Interviewer: The target is a GreA/GreB family elongation factor from Cellvibrionaceae: MASKPKITLTKDVYERLWKLLELVPEDTITNQLEEELERAKIVTPAKLPDDVVTMHSQVTFTVQSTGKTFTYTLVYPTELDNTENKLSILSPIGSAIIGLKQGQEIDWPISKTQRTTVKVDAVSRAD

The starting minibinder is: SMRKRAIDLVKIFYLGNPGISLEQSDELLDRLNNGAAFEEVRKVIKEWAKKKPVFRKLLKEFDEIIN

Computed backbone of the complex, before any changes:
Amino acid sequence: MASKPKITLTKDVYERLWKLLELVPEDTITNQLEEELERAKIVTPAKLPDDVVTMHSQVTFTVQSTGKTFTYTLVYPTELDNTENKLSILSPIGSAIIGLKQGQEIDWPISKTQRTTVKVDAVSRAD
Amino acid sequence: SMRKRAIDLVKIFYLGNPGISLEQSDELLDRLNNGAAFEEVRKVIKEWAKKKPVFRKLLKEFDEIIN
């Protein structure tokens, strides 16, 4: 099956994500994000499509195995708190959806034997 | 059902939170899918919550489903 397409990032986001990876313990998710960054396409802010998930995007997505839909803002770990719907880039969903366009889907493992499809239903920029 | 709600909770919790391993998700889902008593699953979550605060949130939400 096709792997996740190359993600498109602005330079500031690219550099901040690399710095984040230097600061956190290595695990499966950080290794996957590192691979994504190594092959990322870097564009100016003007060329970043409005419907592509990037840091601080507000994303509505459906976890198809549960039938449940959520709306979260994709954030860096230091921006997490309990008062807003924030999703860490280091979470499985956060790392899975960065760089996807509205309407795209990705299969993601939830256990050793089970996977789910996560569909990006809507993308918008916060402010 | 209550069991389906617990299974869905674990799936969503794993997918939405950093610091939870695929192996930990697998452990909980395997037990739930194979009919383990909820209290047995709760004990596993509680033991993990002693070391990682993220599991205290899961424990609270799990208790809201099963109590």
């Amino acid at each position: 099956m096709a792997s996740k397409p190359k993600i498109t990032l602005t330079k500031d986001v690219y550099e901040r994500l690399w710095k984040l990876l230097e600061l956190v313990p290595e695990d499966t998710i950080t290794n996957q994000l590192e691979e994504e960054l190594e092959r990322a396409k870097i564009v100016t802010p003007a060329k970043l499509p409005d419907d592509v998930v990037t840091m601080h995007s507000q994303v509505t997505f459906t976890v198809q195995s549960t039938g449940k839909t959520f709306t979260y803002t994709l954030v860096y770990p230091t921006e997490l708190d309990n008062t807003e719907n924030k999703l860490s880039i280091l979470s499985p969903i956060g790392s899975a959806i960065i760089g996807l366009k509205q309407g795209q889907e990705i299969d993601w493992p939830i256990s050793k034997t089970q996977r789910t499809t996560v569909k990006v239903d809507a993308v918008s920029r916060a402010d | 059902s209550m069991r389906k709600r617990a299974i869905d909770l674990v799936k969503i919790f794993y997918l939405g939170n950093p610091g939870i391993s695929l192996e930990q998700s697998d452990e909980l889902l395997d037990r739930l899918n194979n009919g383990a008593a909820f209290e047995e699953v709760r004990k596993v979550i509680k033991e993990w919550a002693k070391k990682k605060p993220v599991f205290r949130k899961l424990l609270k939400e799990f208790d809201e489903i099963i109590n």

Designer: Every structure and outcome here is computed, and none rests on a binding measurement.

Interviewer: The first design puts Gly16Arg and Pro18Val into the binder. What do the original residues touch?

Designer: Gly16, in the first helix, grazes target Leu87, Ser91 and Ile93, while Pro18, in the following loop, rests on target Ser88, Leu90 and Ser91. The modelled interaction gets stronger, and this design becomes the reference. Arg16 reaches target Tyr72, and Val18 keeps the Leu90 and Ser91 contacts. A side chain at 16 may fill space that glycine leaves empty, though either substitution could be responsible.

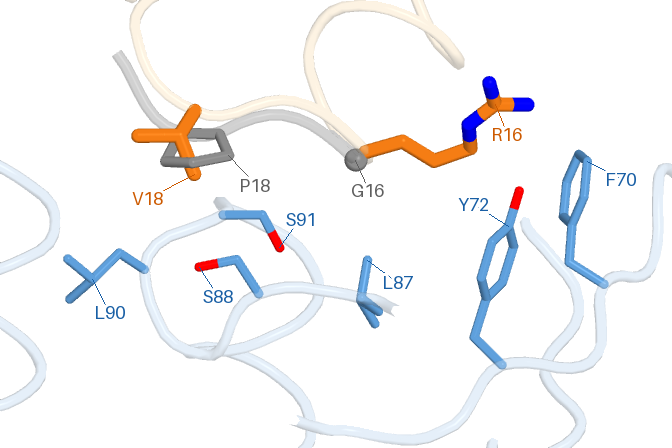
Gly16Arg and Pro18Val near target Tyr72, Leu90 and Ser91, with old side chains gray, new ones orange and target residues blue. Only one of the repeated predictions is pictured each time, with dashes for its possible hydrogen bonds; the description keeps to bonds found in a majority of the models.

Interviewer: What about Lys11His with Asn33Thr?

Designer: Lys11, in the binder's first helix, lies against target Thr66 and Ile110; Asn33, in the second, only brushes target Gln114. The pair gives a poorer predicted binder. His11 keeps those contacts and adds a hydrogen bond to target Ser65, while Thr33 remains marginal, so the contacts don't explain the loss.

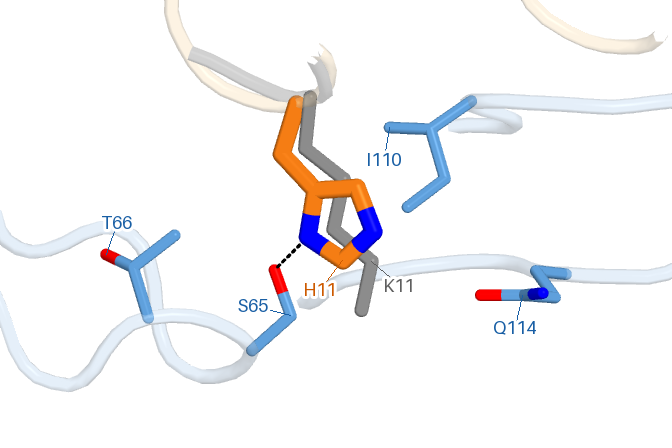
Lys11His with target Ser65, Thr66 and Ile110.

Interviewer: And Lys11Glu alone?

Designer: Here the lysine against target Thr66 and Ile110 gives way to the opposite charge. The modelled interface improves, making this the reference. Glu11 retains both contacts and hydrogen-bonds to target Ser65. Elsewhere, binder Lys4 bonds to that serine's backbone, binder Asn33 bonds to target Gln114, and binder Leu15 meets target Trp108. Histidine also reached Ser65, so the negative charge or these wider adjustments may matter more than that bond.

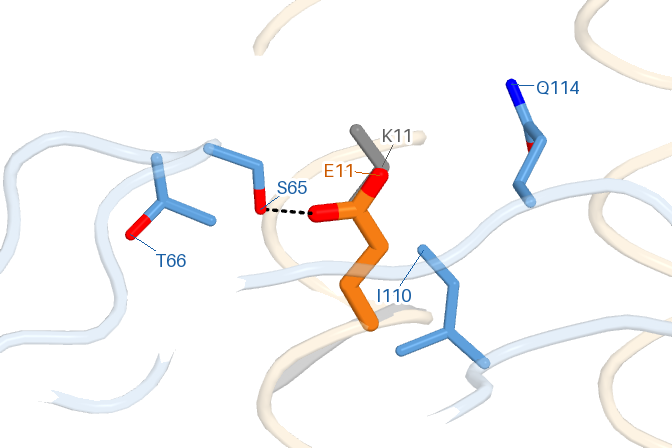
Lys11Glu with target Ser65, Thr66 and Ile110.

Interviewer: How does Glu11Arg fare alongside Leu22Val?

Designer: Glu11 holds that bond to target Ser65, and Leu22, in the binder's second helix, covers target Pro109, Ile110 and Ser111. Replacing both is predicted to destabilize the complex severely, and no reliable binding arrangement emerges. Restoring positive charge at 11 and shortening the side chain at 22 are both plausible causes.

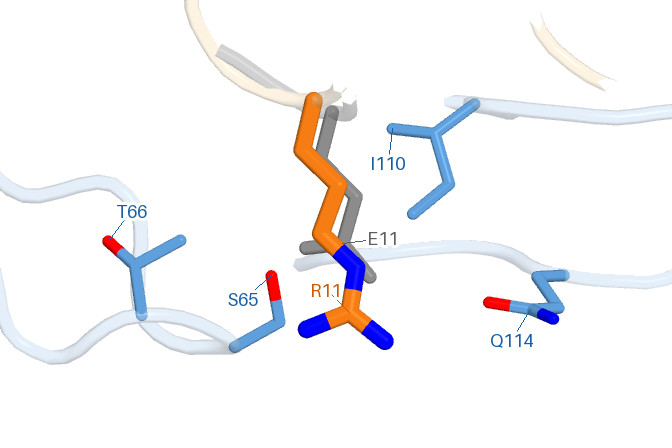
Glu11Arg beside target Ser65, Thr66 and Ile110.

Interviewer: What happens with Leu15Val and Asn17Asp?

Designer: Binder Leu15 nestles among target Val63, Ile93, Trp108 and Ile110, and forms a backbone-to-backbone hydrogen bond with Ile93. Asn17, in the binder's loop, skims target Ser91 and Pro92. The modelled interaction gets much weaker, leaving the binder's placement uncertain. Valine may be too short for that hydrophobic cluster, but the aspartate could contribute.

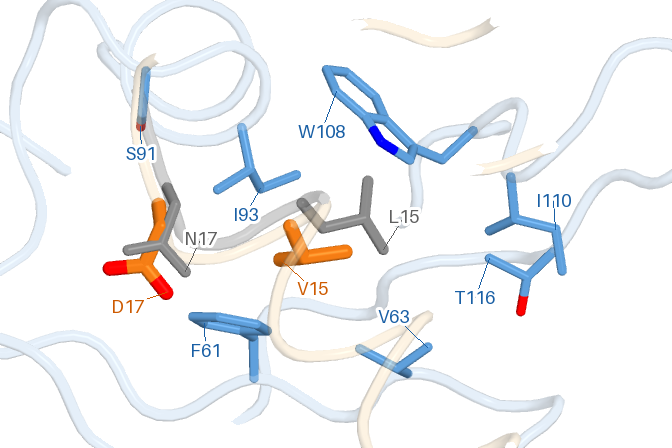
Leu15Val and Asn17Asp near target Val63, Ser91, Ile93 and Ile110.

Interviewer: Take Ile12Leu with Ser25Ile.

Designer: Ile12, in the binder's first helix, contacts target Thr66 and Phe70. Ser25, in the second, hydrogen-bonds to the backbone of target Ile110. The modelled interface deteriorates. Leu12 adds target Val63 and Lys68, but Ile25 cannot make the serine's bond, and binder Glu11, Leu15 and Leu29 lose packing on target Thr66, Trp108 and Ile110, respectively. The missing hydroxyl may outweigh the added packing.

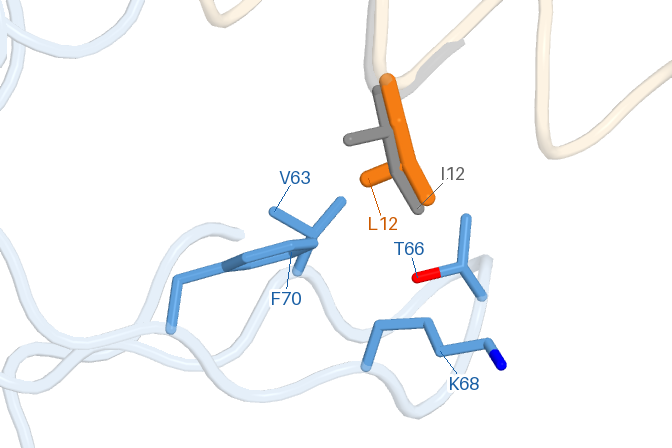
Ile12Leu among target Val63, Thr66, Lys68 and Phe70.

Interviewer: And Leu22Glu with Glu23Asp?

Designer: Binder Leu22 sits on target Pro109, Ile110 and Ser111, while Glu23 hardly reaches target Lys112. This is a far poorer predicted binder. Asp23 gains a salt bridge to Lys112, but Glu22 makes only glancing contact and loses Ile110. An exposed salt bridge probably cannot repay the loss of hydrophobic packing.

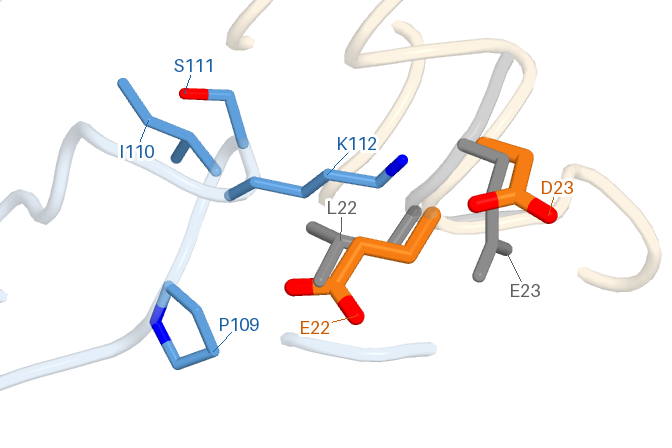
Leu22Glu and Glu23Asp along target Pro109 to Lys112.

Interviewer: What do Ser25Pro and Asp26Lys do?

Designer: Binder Ser25 bonds to the backbone of target Ile110. Its neighbour Asp26 lies against target Ser111 and Lys112 and bonds to the latter's backbone. The modelled interaction weakens sharply, with no dependable docked structure. Proline lacks the hydroxyl and can distort a helix, while lysine brings positive charge toward Lys112; either might be enough.

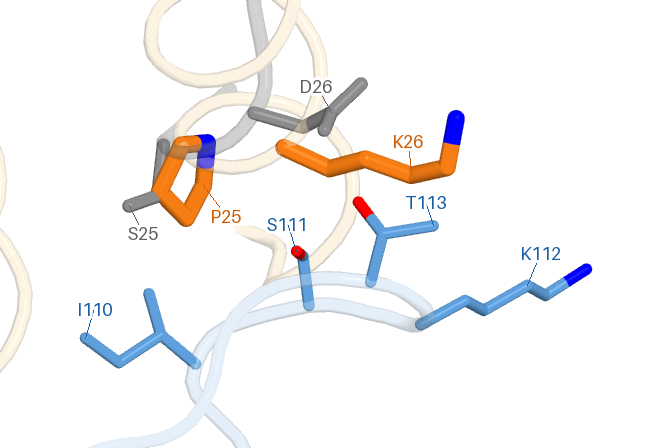
Ser25Pro and Asp26Lys beside target Ile110, Ser111 and Lys112.

Interviewer: How about Asn17Lys by itself?

Designer: Binder Asn17 has only faint contact with target Ser91 and Pro92. The modelled interface is essentially unchanged, so the reference keeps asparagine. Lys17 is equally peripheral, which suggests this side chain contributes little.

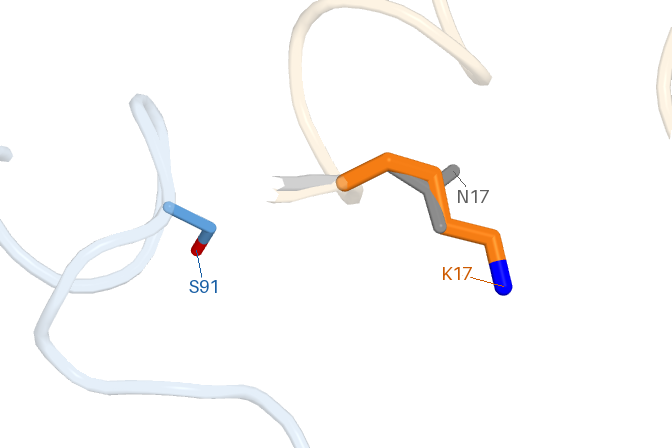
Asn17Lys near target Ser91.

Interviewer: What comes of Tyr14Met with Leu22Phe?

Designer: Tyr14, in the binder's first helix, leans on target Pro92 and Ile110, and Leu22 on target Pro109 through Ser111. Together the substitutions are predicted to destabilize the complex greatly. Met14 loses Ile110 and scarcely meets Pro92. Phe22 keeps leucine's contacts and adds target Lys112, which also forms a salt bridge with binder Glu23. Losing tyrosine's broad ring may be the cost, although the bulkier phenylalanine could also shift the fit.

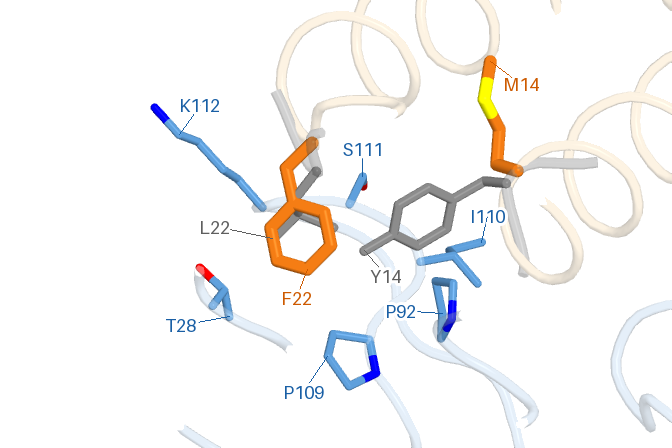
Tyr14Met and Leu22Phe with target Pro92 and Pro109 to Lys112.

Interviewer: And Val18Glu with Asn33Ser?

Designer: Binder Val18 touches target Leu90 and Ser91, and Asn33 hydrogen-bonds to target Gln114. Predicted binding stays about level, and the reference stands. Glu18 keeps Leu90 and bonds to target Ser88, while Ser33 gives up the Gln114 bond. A gain may cancel a loss, or both positions may simply be tolerant.

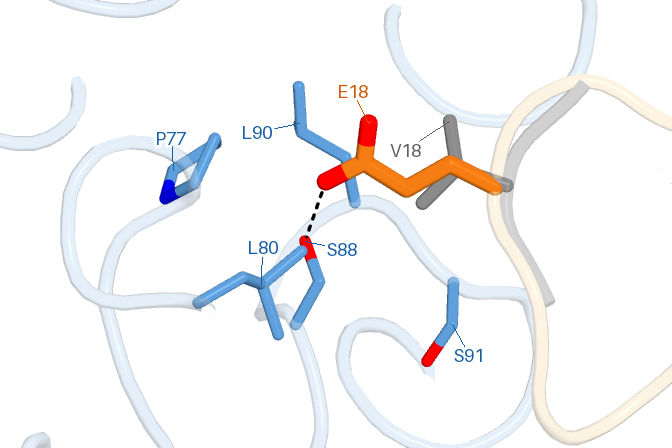
Val18Glu with target Ser88, Leu90 and Ser91.

Interviewer: Consider Asp8Tyr with Asp26Leu.

Designer: Asp8, in the binder's first helix, rests against target Thr66, and Asp26 bonds to the backbone of target Lys112. The modelled interface deteriorates badly, and the binder finds no convincing position. Leucine's side chain cannot form that bond, which offers one explanation, though tyrosine's bulk at 8 offers another.

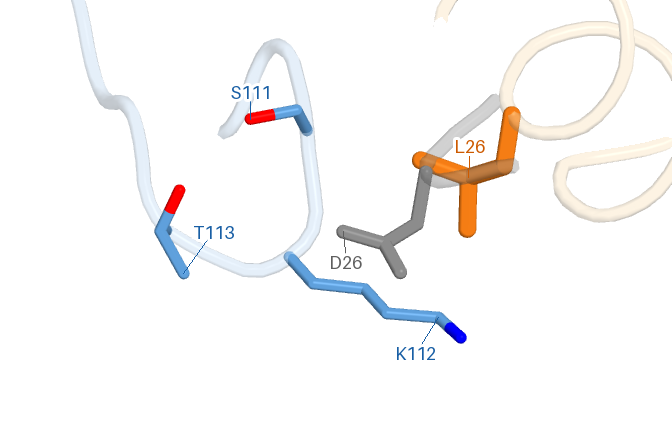
Asp26Leu beside target Ser111, Lys112 and Thr113.

Interviewer: What if Asp26Leu is paired with Tyr14Met?

Designer: That replaces the binder's ring on target Pro92 and Ile110 along with its carboxylate at target Lys112. The result is a much poorer predicted binder, without a trustworthy model of the complex. Both substitutions appear in other unfavorable pairs, but neither appears alone, so their shares remain unclear.

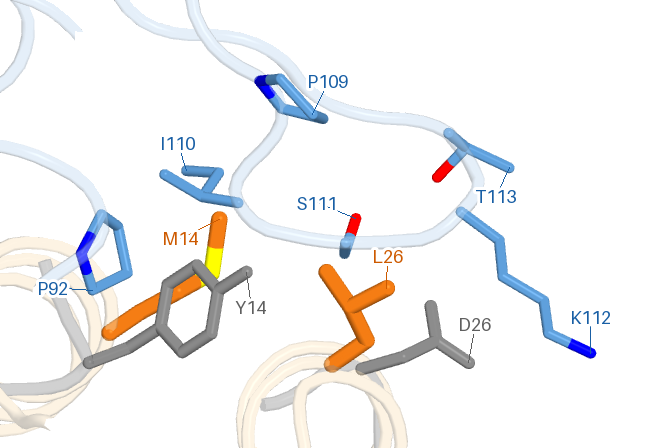
Tyr14Met and Asp26Leu, overlaid on the reference's pose, near target Pro92, Ile110 and Lys112.

Interviewer: And Ser25Ile on its own?

Designer: Binder Ser25 supplies the hydrogen bond to target Ile110's backbone. The modelled interaction becomes far weaker. Ile25 barely reaches Ile110, and the binder also loses Glu11's packing on target Thr66 and Asn33's bond to target Gln114. This isolates position 25, where a small hydrogen-bonding side chain seems important. The drop was milder with Ile12Leu present, hinting that Leu12 partly compensates.

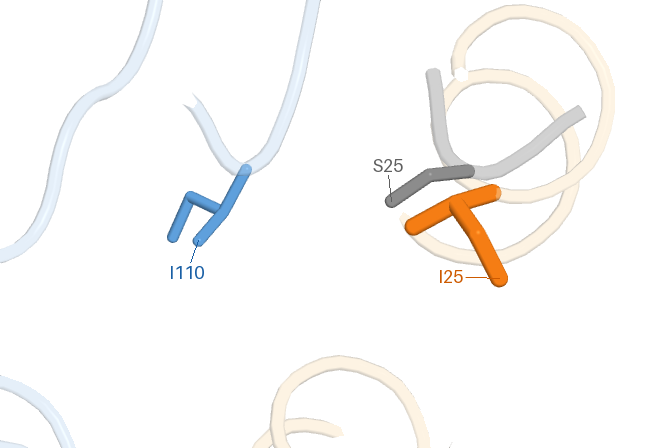
Ser25Ile next to target Ile110.

Interviewer: How do Ser25Asp and Asp26Glu compare?

Designer: The original binder residues grip the target backbone at Ile110 and Lys112. This pair is predicted to destabilize the complex markedly, and no binding geometry is well supported. Both replacements are polar, but aspartate normally cannot donate a hydrogen bond as serine can, and glutamate is longer than aspartate. Exact geometry probably matters here.

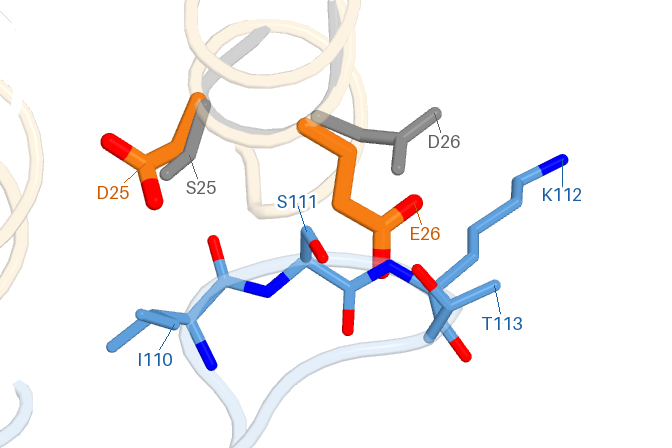
Ser25Asp and Asp26Glu, overlaid on the reference's pose, beside target Ile110 to Thr113.

Interviewer: What about Leu15Ile?

Designer: Binder Leu15 fits against target Val63, Ile93, Trp108 and Ile110. With its isomer, the modelled interface deteriorates steeply. Ile15 keeps Val63, Ile93 and the backbone bond but loses Trp108 and Ile110. Like valine, isoleucine branches close to the backbone, so leucine's shape appears to matter beyond its hydrophobicity.

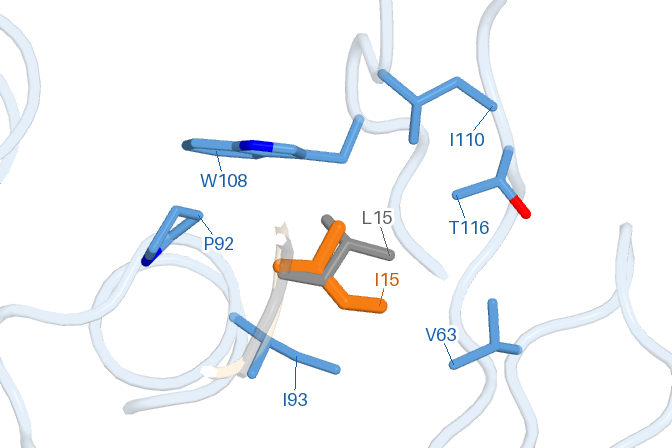
Leu15Ile among target Val63, Ile93, Trp108 and Ile110.

Interviewer: And Arg16Leu with Asn17Lys?

Designer: In the reference, binder Arg16 packs against and hydrogen-bonds to target Tyr72, while Asn17 grazes target Ser91 and Pro92. This design is a better predicted binder and becomes the reference. Leu16 settles among target Phe61, Phe70, Tyr72, Leu87 and Ile93, although binder Leu15 loses target Trp108. Lys17 stays peripheral and made little difference alone, so the gain probably comes from leucine filling a hydrophobic pocket that arginine only edges.

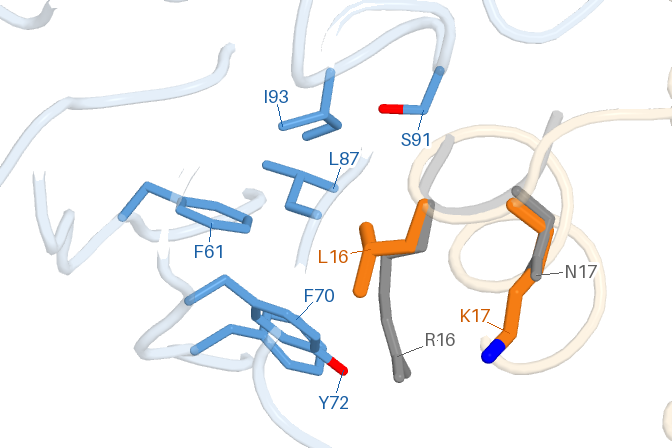
Arg16Leu and Asn17Lys near target Phe61, Phe70, Tyr72, Leu87, Ser91 and Ile93.

Interviewer: Which design is best overall?

Designer: That one, carrying Lys11Glu, Gly16Leu, Asn17Lys and Pro18Val relative to the start. It is a far better predicted binder than the starting design, and its interface is modelled with confidence.

Its sequence is: SMRKRAIDLVEIFYLLKVGISLEQSDELLDRLNNGAAFEEVRKVIKEWAKKKPVFRKLLKEFDEIIN

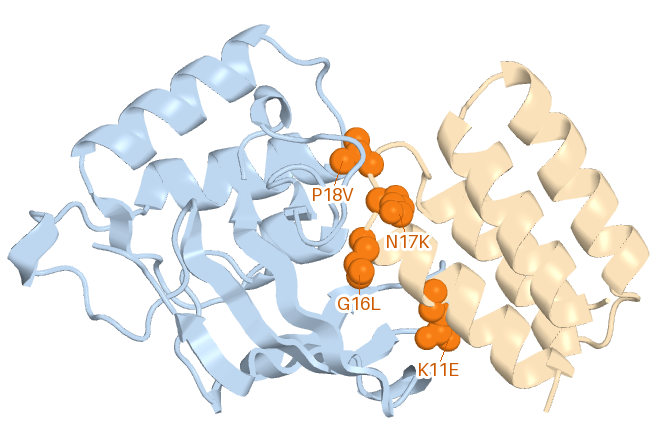
The final complex, with the target pale blue, the binder pale orange and side chains that differ from the start as orange spheres.

Interviewer: What does this target want from a binder?

Designer: The predictions favor a hydrophobic core on the binder's first helix: Leu15 against target Val63, Ile93 and Ile110, and Leu16 in the pocket around target Phe61, Phe70 and Tyr72. Beside these, they favor a hydrophobic residue at 12 and glutamate at 11, near target Ser65.

On the second helix, they favor a small hydroxyl-bearing Ser25 bonded to the backbone of target Ile110. They also support keeping binder Asp26 at target Lys112, Leu22 on target Pro109 to Ser111, and Tyr14 on target Pro92, though that evidence comes only from paired substitutions. Binder positions 17, 18 and 33 look more forgiving.

The predictions argue against branching near the backbone at binder position 15, positive charge at 11, bulky or charged replacements for Ser25, and trading hydrophobic packing for an exposed salt bridge.